Scientist: The target is a DUF4358 domain-containing protein from a Clostridiales bacterium, with this sequence: MKTTMKKVAAIVMVSAMALAMAACKKGAKKVSVDDFKKACEEVGLTVEDLGGGDGAKEQYEAKNADGSLEVTYVVAEKSDDAKKAFELSSKGTDSLEKLGADVKKSSGKLVVTMEDKIYAAAVYSGDMFLSISASADAEAVKTAKELASKLGI

The starting binder is this nanobody: QVQLQESGGGLVQAGGSLRLSCAASGSTSRIAYTGWYRQAPGKEREQVAGIFSGGLGLYADSVKGRFTISRDNDTVYLQMNSLKPEDTAVYYCAAPLRLLPYRPDGYLYWGQGTQVTVSS

A model of the two together, with the target as the first chain:
């Protein structure tokens, strides 16, 4: 009885550690297409399916009426392309940081903020690339932060 | 596609002023940010100013108080006052369609550049 319960507990602990290790090796937490669509709709955005092409298997976009908030979700055809897009975005934020924006970077995730004027975030995980950008409108920035929270980024 | 055309460069004495223009044409409705960059001979290209579609301007420390970026429709301006010899460079404008794009090569547009020369 005790030996069987100890074996079950050990199996559960090993499985949890393996899931955590796999997530770290793939960059940020992966956001599913369904979770992406649901979160966008919860903040009042309509998701457009842009279809495959240009190195992507799937592309989705969501934006508000005046374009002050734009969101992109991509499933890349090649596994490295999401990482490359993230690395290029990461390089691009160096200029914004020199211009006074706050830039926070971690494995597979970056966030750019400047008060209520700018919120931008990019994440990649495996073949997924997701970005959120809001600028110049405090309500758009607030909505972008809410969306990022719902997506766990 | 988007095309960018710079104008307004030239030769000016130290302490003088120039106004650069960056006219955008083509599919411009999705331009979120326009930056002014410069490259002096033998140096890396650096950003000196940028403006968001809503009008927020950002500046490098080296030009704060001297340069002003502004927008009127599809034209972005860089007013350069109190020019120094160190401001001598080719000035470029560039417009990414998004702040954090998936395909940077397809979403980043550059002008041809305009020379600014500041004599001492």

Numbering runs sequentially along each chain, not by an antibody scheme. How does it sit?

Colleague: The structures and binding effects here are all computed, not measured. The binder's CDR3 lies between the target's strands and a helical stretch, with R98 meeting the acidic target residues E61 and E70, and L99, L100 and Y102 against largely nonpolar surface. From CDR2, F52, L56 and L58 cover a patch around target M114 and I118. This design is our first reference, and a candidate replaces the reference only if it is predicted to bind better.

Scientist: What does R98K in CDR3 do?

Colleague: Predicted binding stays about the same. Lysine keeps arginine's salt bridges to target E61 and E70 and its hydrogen bond to T72, so either positive side chain seems to serve. The reference keeps R98.

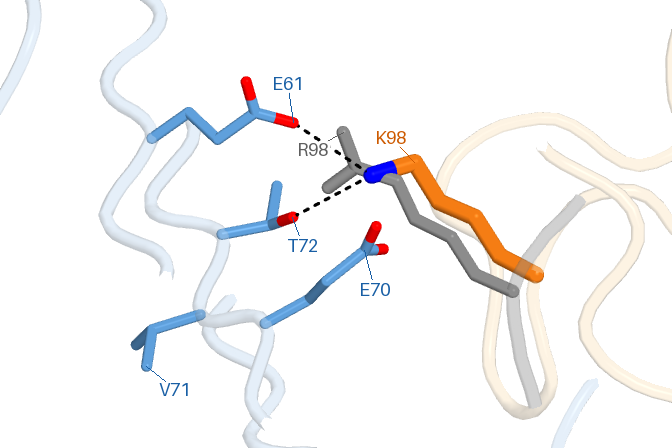
R98K beside target E61, E70 and T72, with the old side chain gray, the new one orange and target residues blue. Each close-up shows one of several predicted models, with close polar atoms joined by dashes; only those that persist from model to model count as bonds in the text.

Scientist: And P104S, further along that loop?

Colleague: The modelled interaction is essentially unchanged. Proline rests against target L88, while serine only grazes it, which suggests that this contact contributes little. P104 stays.

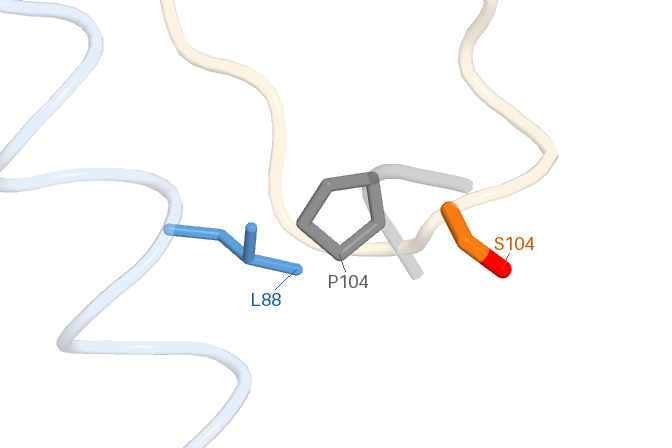
P104S next to target L88.

Scientist: How does L99W in the binder's CDR3 fare?

Colleague: It is predicted to weaken binding. Leucine sits against S133 on a target strand, and with tryptophan the binder has no reliable placement. The large ring may not fit there, so leucine remains.

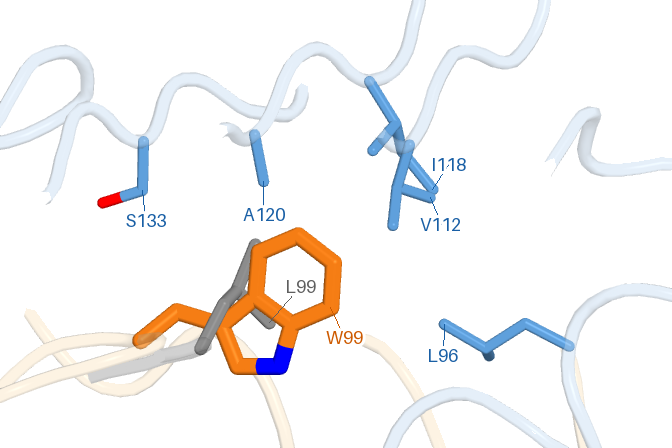
L99W with target L96, I118, A120 and S133.

Scientist: What about F52W in CDR2?

Colleague: That is computed to be unfavorable. Phenylalanine lies against target I118 and S135, but the candidate's pose is uncertain. I would infer that there is too little room for a bigger aromatic, and F52 is kept.

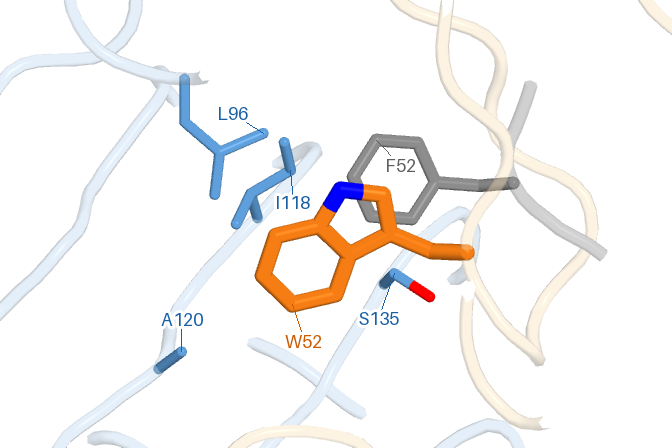
F52W with target L96, I118 and S135.

Scientist: And G54K, also in CDR2?

Colleague: The modelled interaction gets stronger. Glycine only brushes target A136, whereas lysine lies against both A136 and D66. Its long chain adds contact, and its positive charge plausibly suits that acidic loop. This becomes the reference.

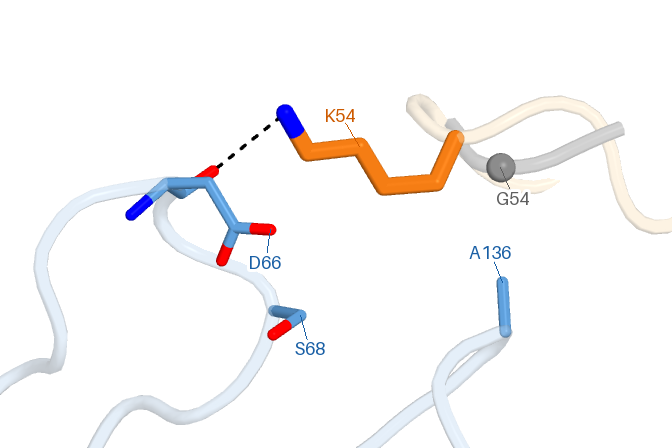
G54K near target D66, S68 and A136.

Scientist: What happens with Y59N/L99E/R103H, across CDR2 and CDR3?

Colleague: The candidate is predicted to bind worse. Binder position 59 hardly touches the target either way. Glutamate at 99 loses leucine's light contacts with target L96, A120 and S133, and histidine gives up arginine's salt bridge to target D54. The pose shifts, drawing binder L100 off target S89, A120 and A121. A charge on nonpolar surface and a lost ion pair could both matter, and none of the changes is kept.

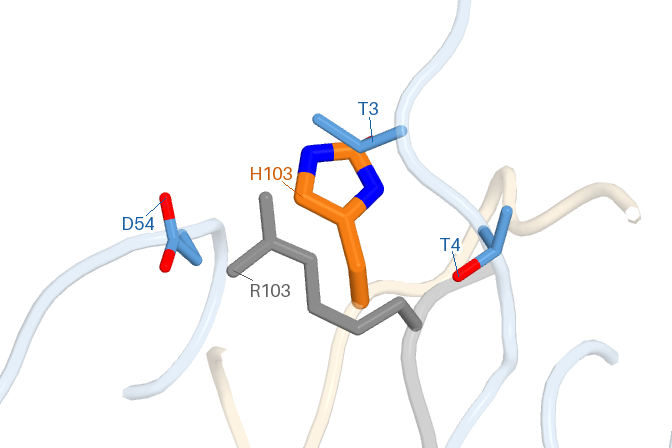
R103H with target T3, T4 and D54.

Scientist: How about G50A/L58F/Y102L, in the same two loops?

Colleague: It is predicted to weaken binding greatly, and no trustworthy pose emerges. In the reference, binder G50 skims target L99, L58 rests on target L99 and M114, and Y102 covers target V74, A85 and F129 while hydrogen bonding to the G55 backbone. Crowding in CDR2 or the loss of the ring at 102 could be responsible. The reference stands.

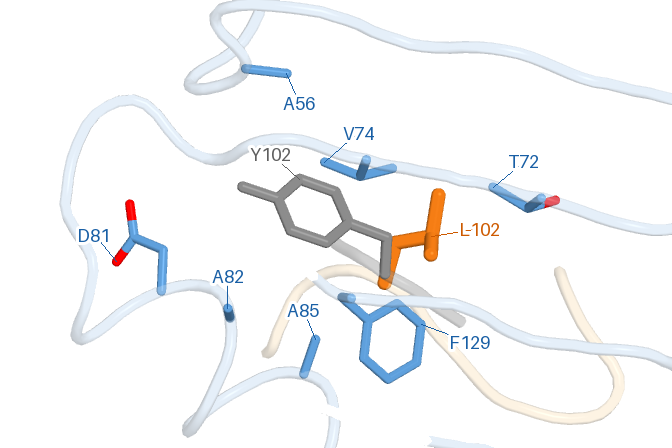
Y102L with target V74, A85 and F129.

Scientist: What comes of S53R/Y102W, one change in each of those loops?

Colleague: Together they are computed to be favorable. Serine has no lasting contact, while arginine reaches the backbone of target G67. Tryptophan covers tyrosine's patch plus target A56, and its hydrogen bond goes to the backbone of target D54 instead of G55. Binder P101 loses its backbone bond to target S89. Longer reach or broader packing may explain the gain, and both changes enter the reference.

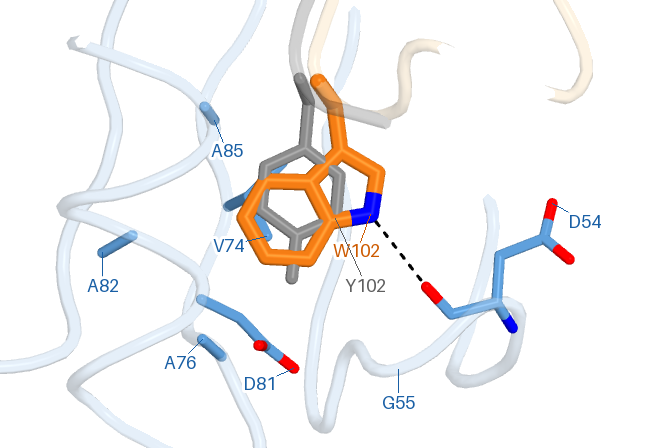
Y102W with target D54, G55, V74 and A85.

Scientist: And R30P/L58S/Y59F, in CDR1 and CDR2?

Colleague: The modelled interaction gets much weaker, with no dependable pose. Proline cannot make R30's salt bridges to target E61 and E70, and serine is small and polar for L58's place against target L99, M114 and I118. Binder Y59 is barely in contact to begin with. The effects cannot be separated, and the set is dropped.

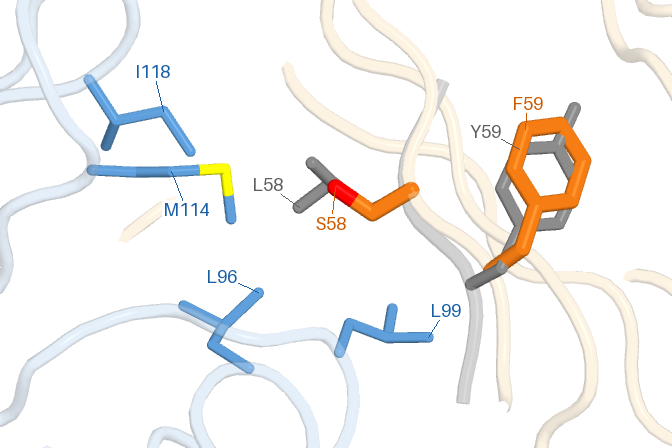
L58S and Y59F near target L99, M114 and I118.

Scientist: What does L100H do in CDR3?

Colleague: Binding is predicted to weaken. Leucine nestles against target S89, A120, A121 and S131, whereas histidine only grazes target Q59 in a shifted pose. Binder W102 gains some packing, but R30 loses its salt bridge to target E61 and R98 its bond to target T72. A polar ring probably suits this alanine-lined site poorly, so L100 stays.

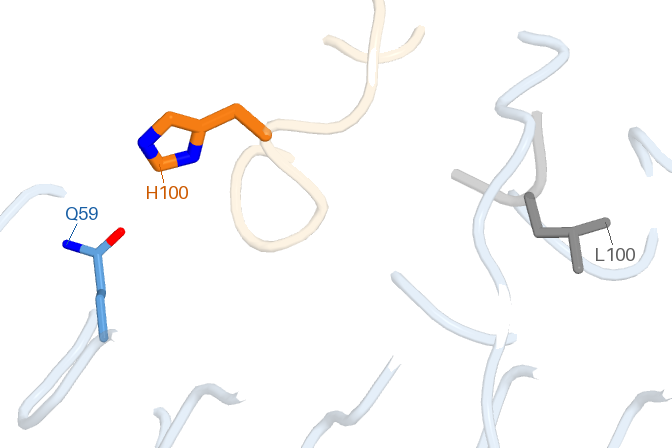
L100H and target Q59, with the old binder laid onto the new pose.

Scientist: How does L56W/L58Y/P101L, across CDR2 and CDR3, compare?

Colleague: It is computed to be strongly unfavorable, and its placement is unresolved. In the reference, binder L56 lies on target K117, I118 and A136, L58 on the neighboring nonpolar patch, and P101 on target L88. Bulky rings may overfill the CDR2 side, though the proline change could contribute. Nothing carries forward.

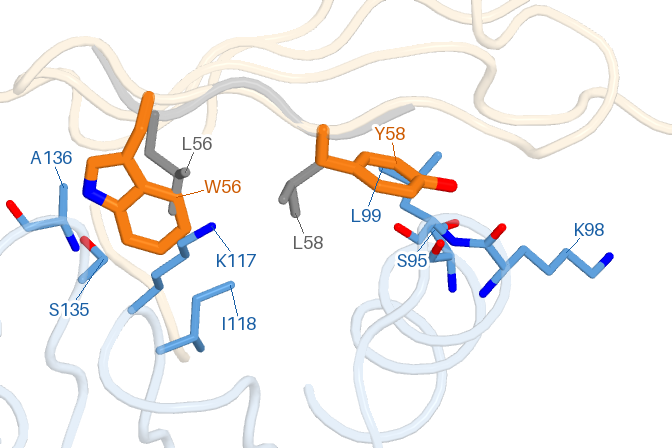
L58Y and L56W near target L99, K117 and I118, with the variant laid onto the earlier design's pose.

Scientist: And W102F in CDR3?

Colleague: Predicted binding holds about level. Phenylalanine still covers target V74, A76, A85 and F129, though it lacks the hydrogen bond to the backbone of target D54. Aromatic packing seems to matter more here than that bond. W102 remains.

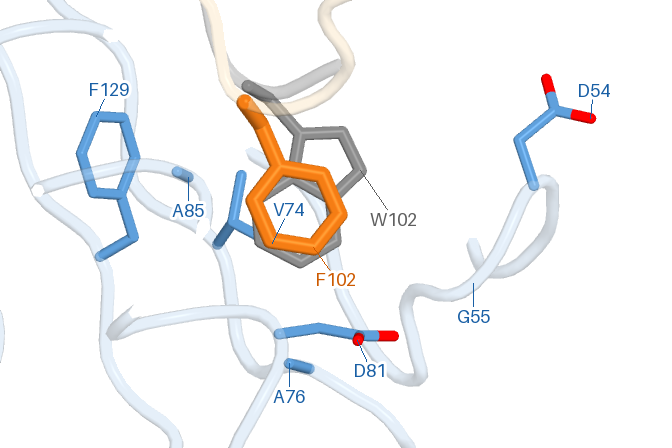
W102F with target D54, V74, A85 and F129.

Scientist: What about its neighbor, P101E?

Colleague: That is computed to be roughly neutral. Proline's contact with target L88 gives way to a hydrogen bond from the binder's backbone to target S89, with small packing changes on either side. That bond needs no particular side chain, which may explain the tolerance. The reference keeps proline.

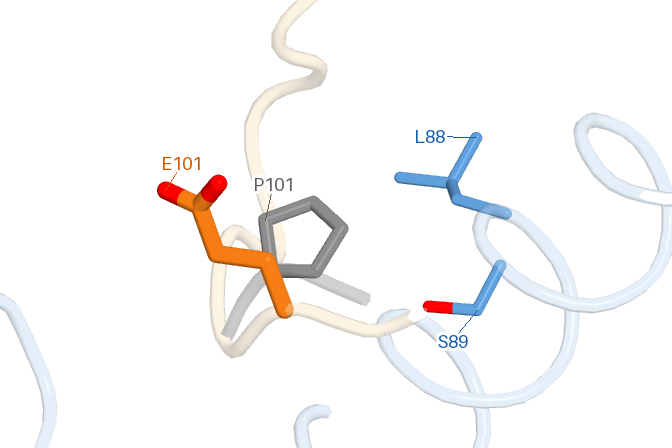
P101E beside target L88 and S89.

Scientist: And R53K in CDR2?

Colleague: The candidate is predicted to bind about as well as the reference. Lysine makes no consistent contact, so arginine's hydrogen bond to the backbone of target G67 looks dispensable. R53 stays.

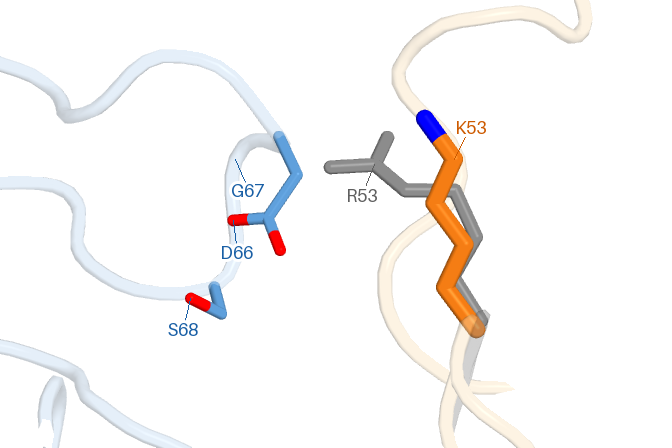
R53K near target D66, G67 and S68.

Scientist: What does L56R/L58P do in that loop?

Colleague: It is predicted to bind far worse, with no credible pose. Both leucines leave the patch around target M114 and I118. Arginine may bring positive charge near target K117, and proline may distort the binder's backbone, but either is conjecture. The leucines are retained.

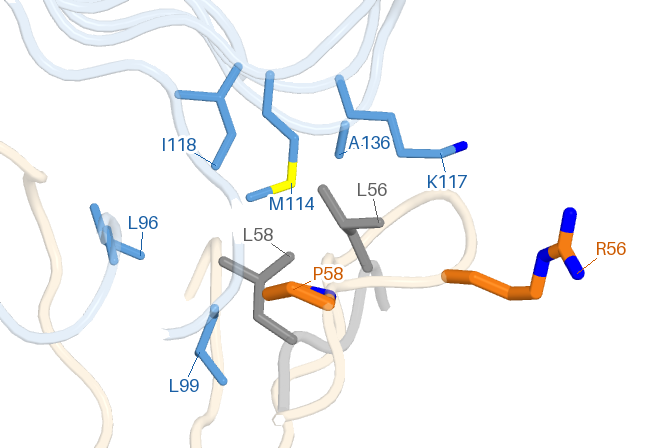
L58P and L56R with target L99, M114, K117 and I118.

Scientist: How about P96H, near the start of CDR3?

Colleague: It is predicted to strengthen binding. Neither residue holds a contact with the target, and binder R30 and Y33 actually lose contacts with target E61 and L96, respectively. The contacts don't explain the gain, although removing proline might let the loop settle differently. H96 joins the reference.

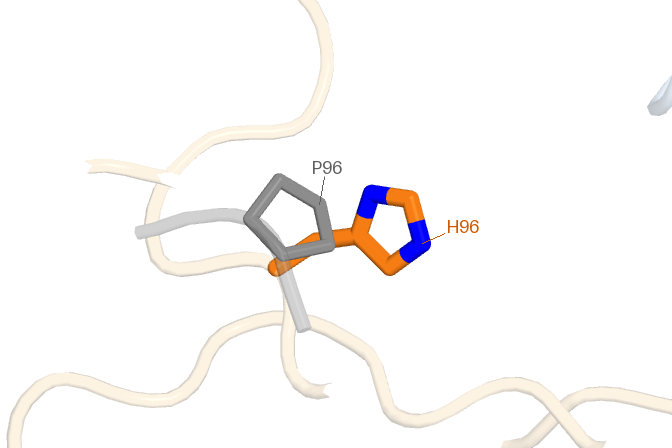
P96H, with no target residue close enough to be drawn.

Scientist: And S29D/A32K/G57A, in CDR1 and CDR2?

Colleague: The modelled interaction strengthens. Binder positions 29 and 57 have no stable contact before or after. Lysine at 32, unlike alanine, forms a salt bridge with target E70 and a hydrogen bond to the G67 backbone. Binder framework residues Y37 and E46 also engage target S95 and K98, respectively, while R53, L56 and L100 shed some contacts. The lysine is a plausible contributor, but it is not isolated, and all three changes go into the reference.

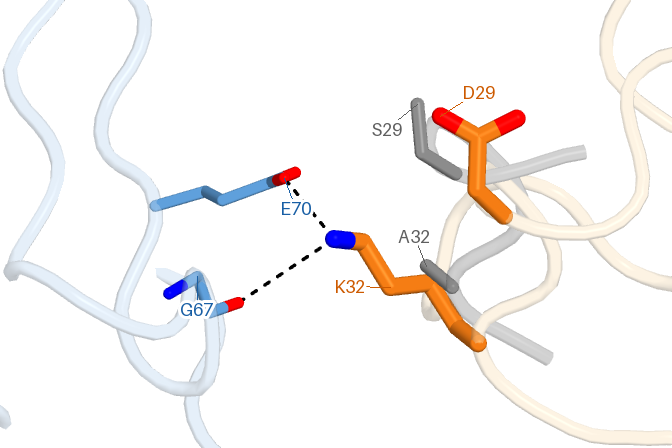
A32K and S29D with target G67 and E70.

Scientist: What does L58Y do by itself in CDR2?

Colleague: It is computed to be highly unfavorable. Tyrosine still touches target L99 and M114, but binder Y37 and Q47 lose their hydrogen bonds to target S95, and E46 its salt bridge to target K98. The larger ring may push the framework away from that helix. The reference keeps leucine.

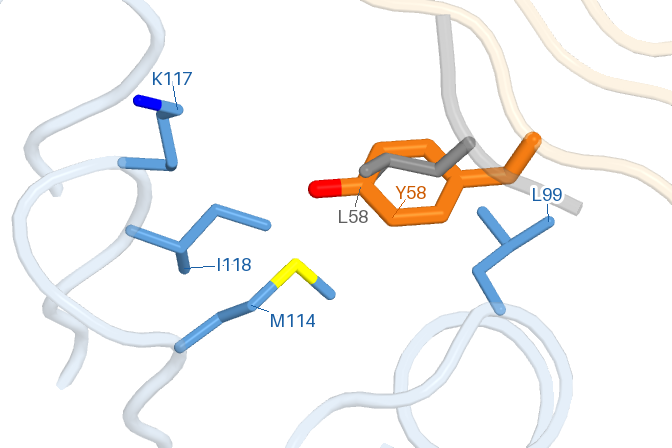
L58Y with target L99, M114, K117 and I118.

Scientist: Which design comes out best overall?

Colleague: The one carrying S29D/A32K/S53R/G54K/G57A/P96H/Y102W. It is predicted to bind far better than the start, with a confidently modelled interface.

Its sequence is: QVQLQESGGGLVQAGGSLRLSCAASGSTDRIKYTGWYRQAPGKEREQVAGIFRKGLALYADSVKGRFTISRDNDTVYLQMNSLKPEDTAVYYCAAHLRLLPWRPDGYLYWGQGTQVTVSS

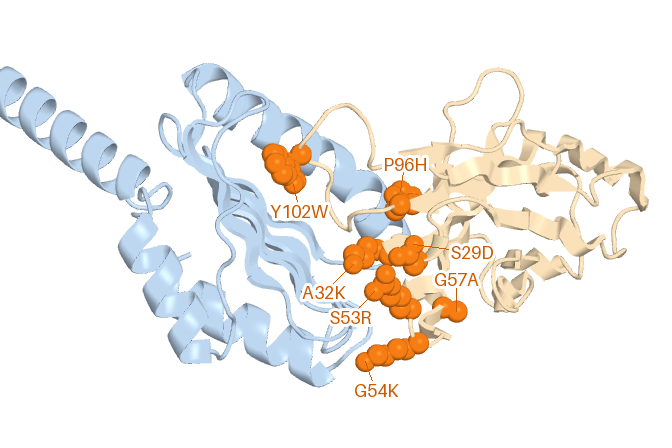
The whole final complex, with the target pale blue, the binder pale orange and side chains that differ from the start as orange spheres.

Scientist: So what does this target want from a binder?

Colleague: The predictions favor a closely fitted nonpolar core with positive charges around it. In the binder's CDR3, that means leucines at 99 and 100 against the target's strands and helix, and an aromatic at 102 over target V74, A85 and F129. In CDR2, it means F52 and L58 on the patch formed by target L99, M114 and I118. L56 sits alongside, though it is never changed alone.

Around that core, the binder's arginine or lysine at 98 meets target E61 and E70. In the best design, binder K32 also pairs with target E70, K54 with D66 and D137, and R103 with D54, while the framework holds the helix at target S95 and K98. Binder positions 53, 101 and 104 tolerate the single changes tried, and histidine is favored over proline at 96 for reasons the contacts leave open.

The predictions argue against tryptophan at binder positions 52 and 99, histidine at 100, and above all tyrosine at 58. Every candidate that replaces L58 is predicted to bind far worse, though only tyrosine is tried alone.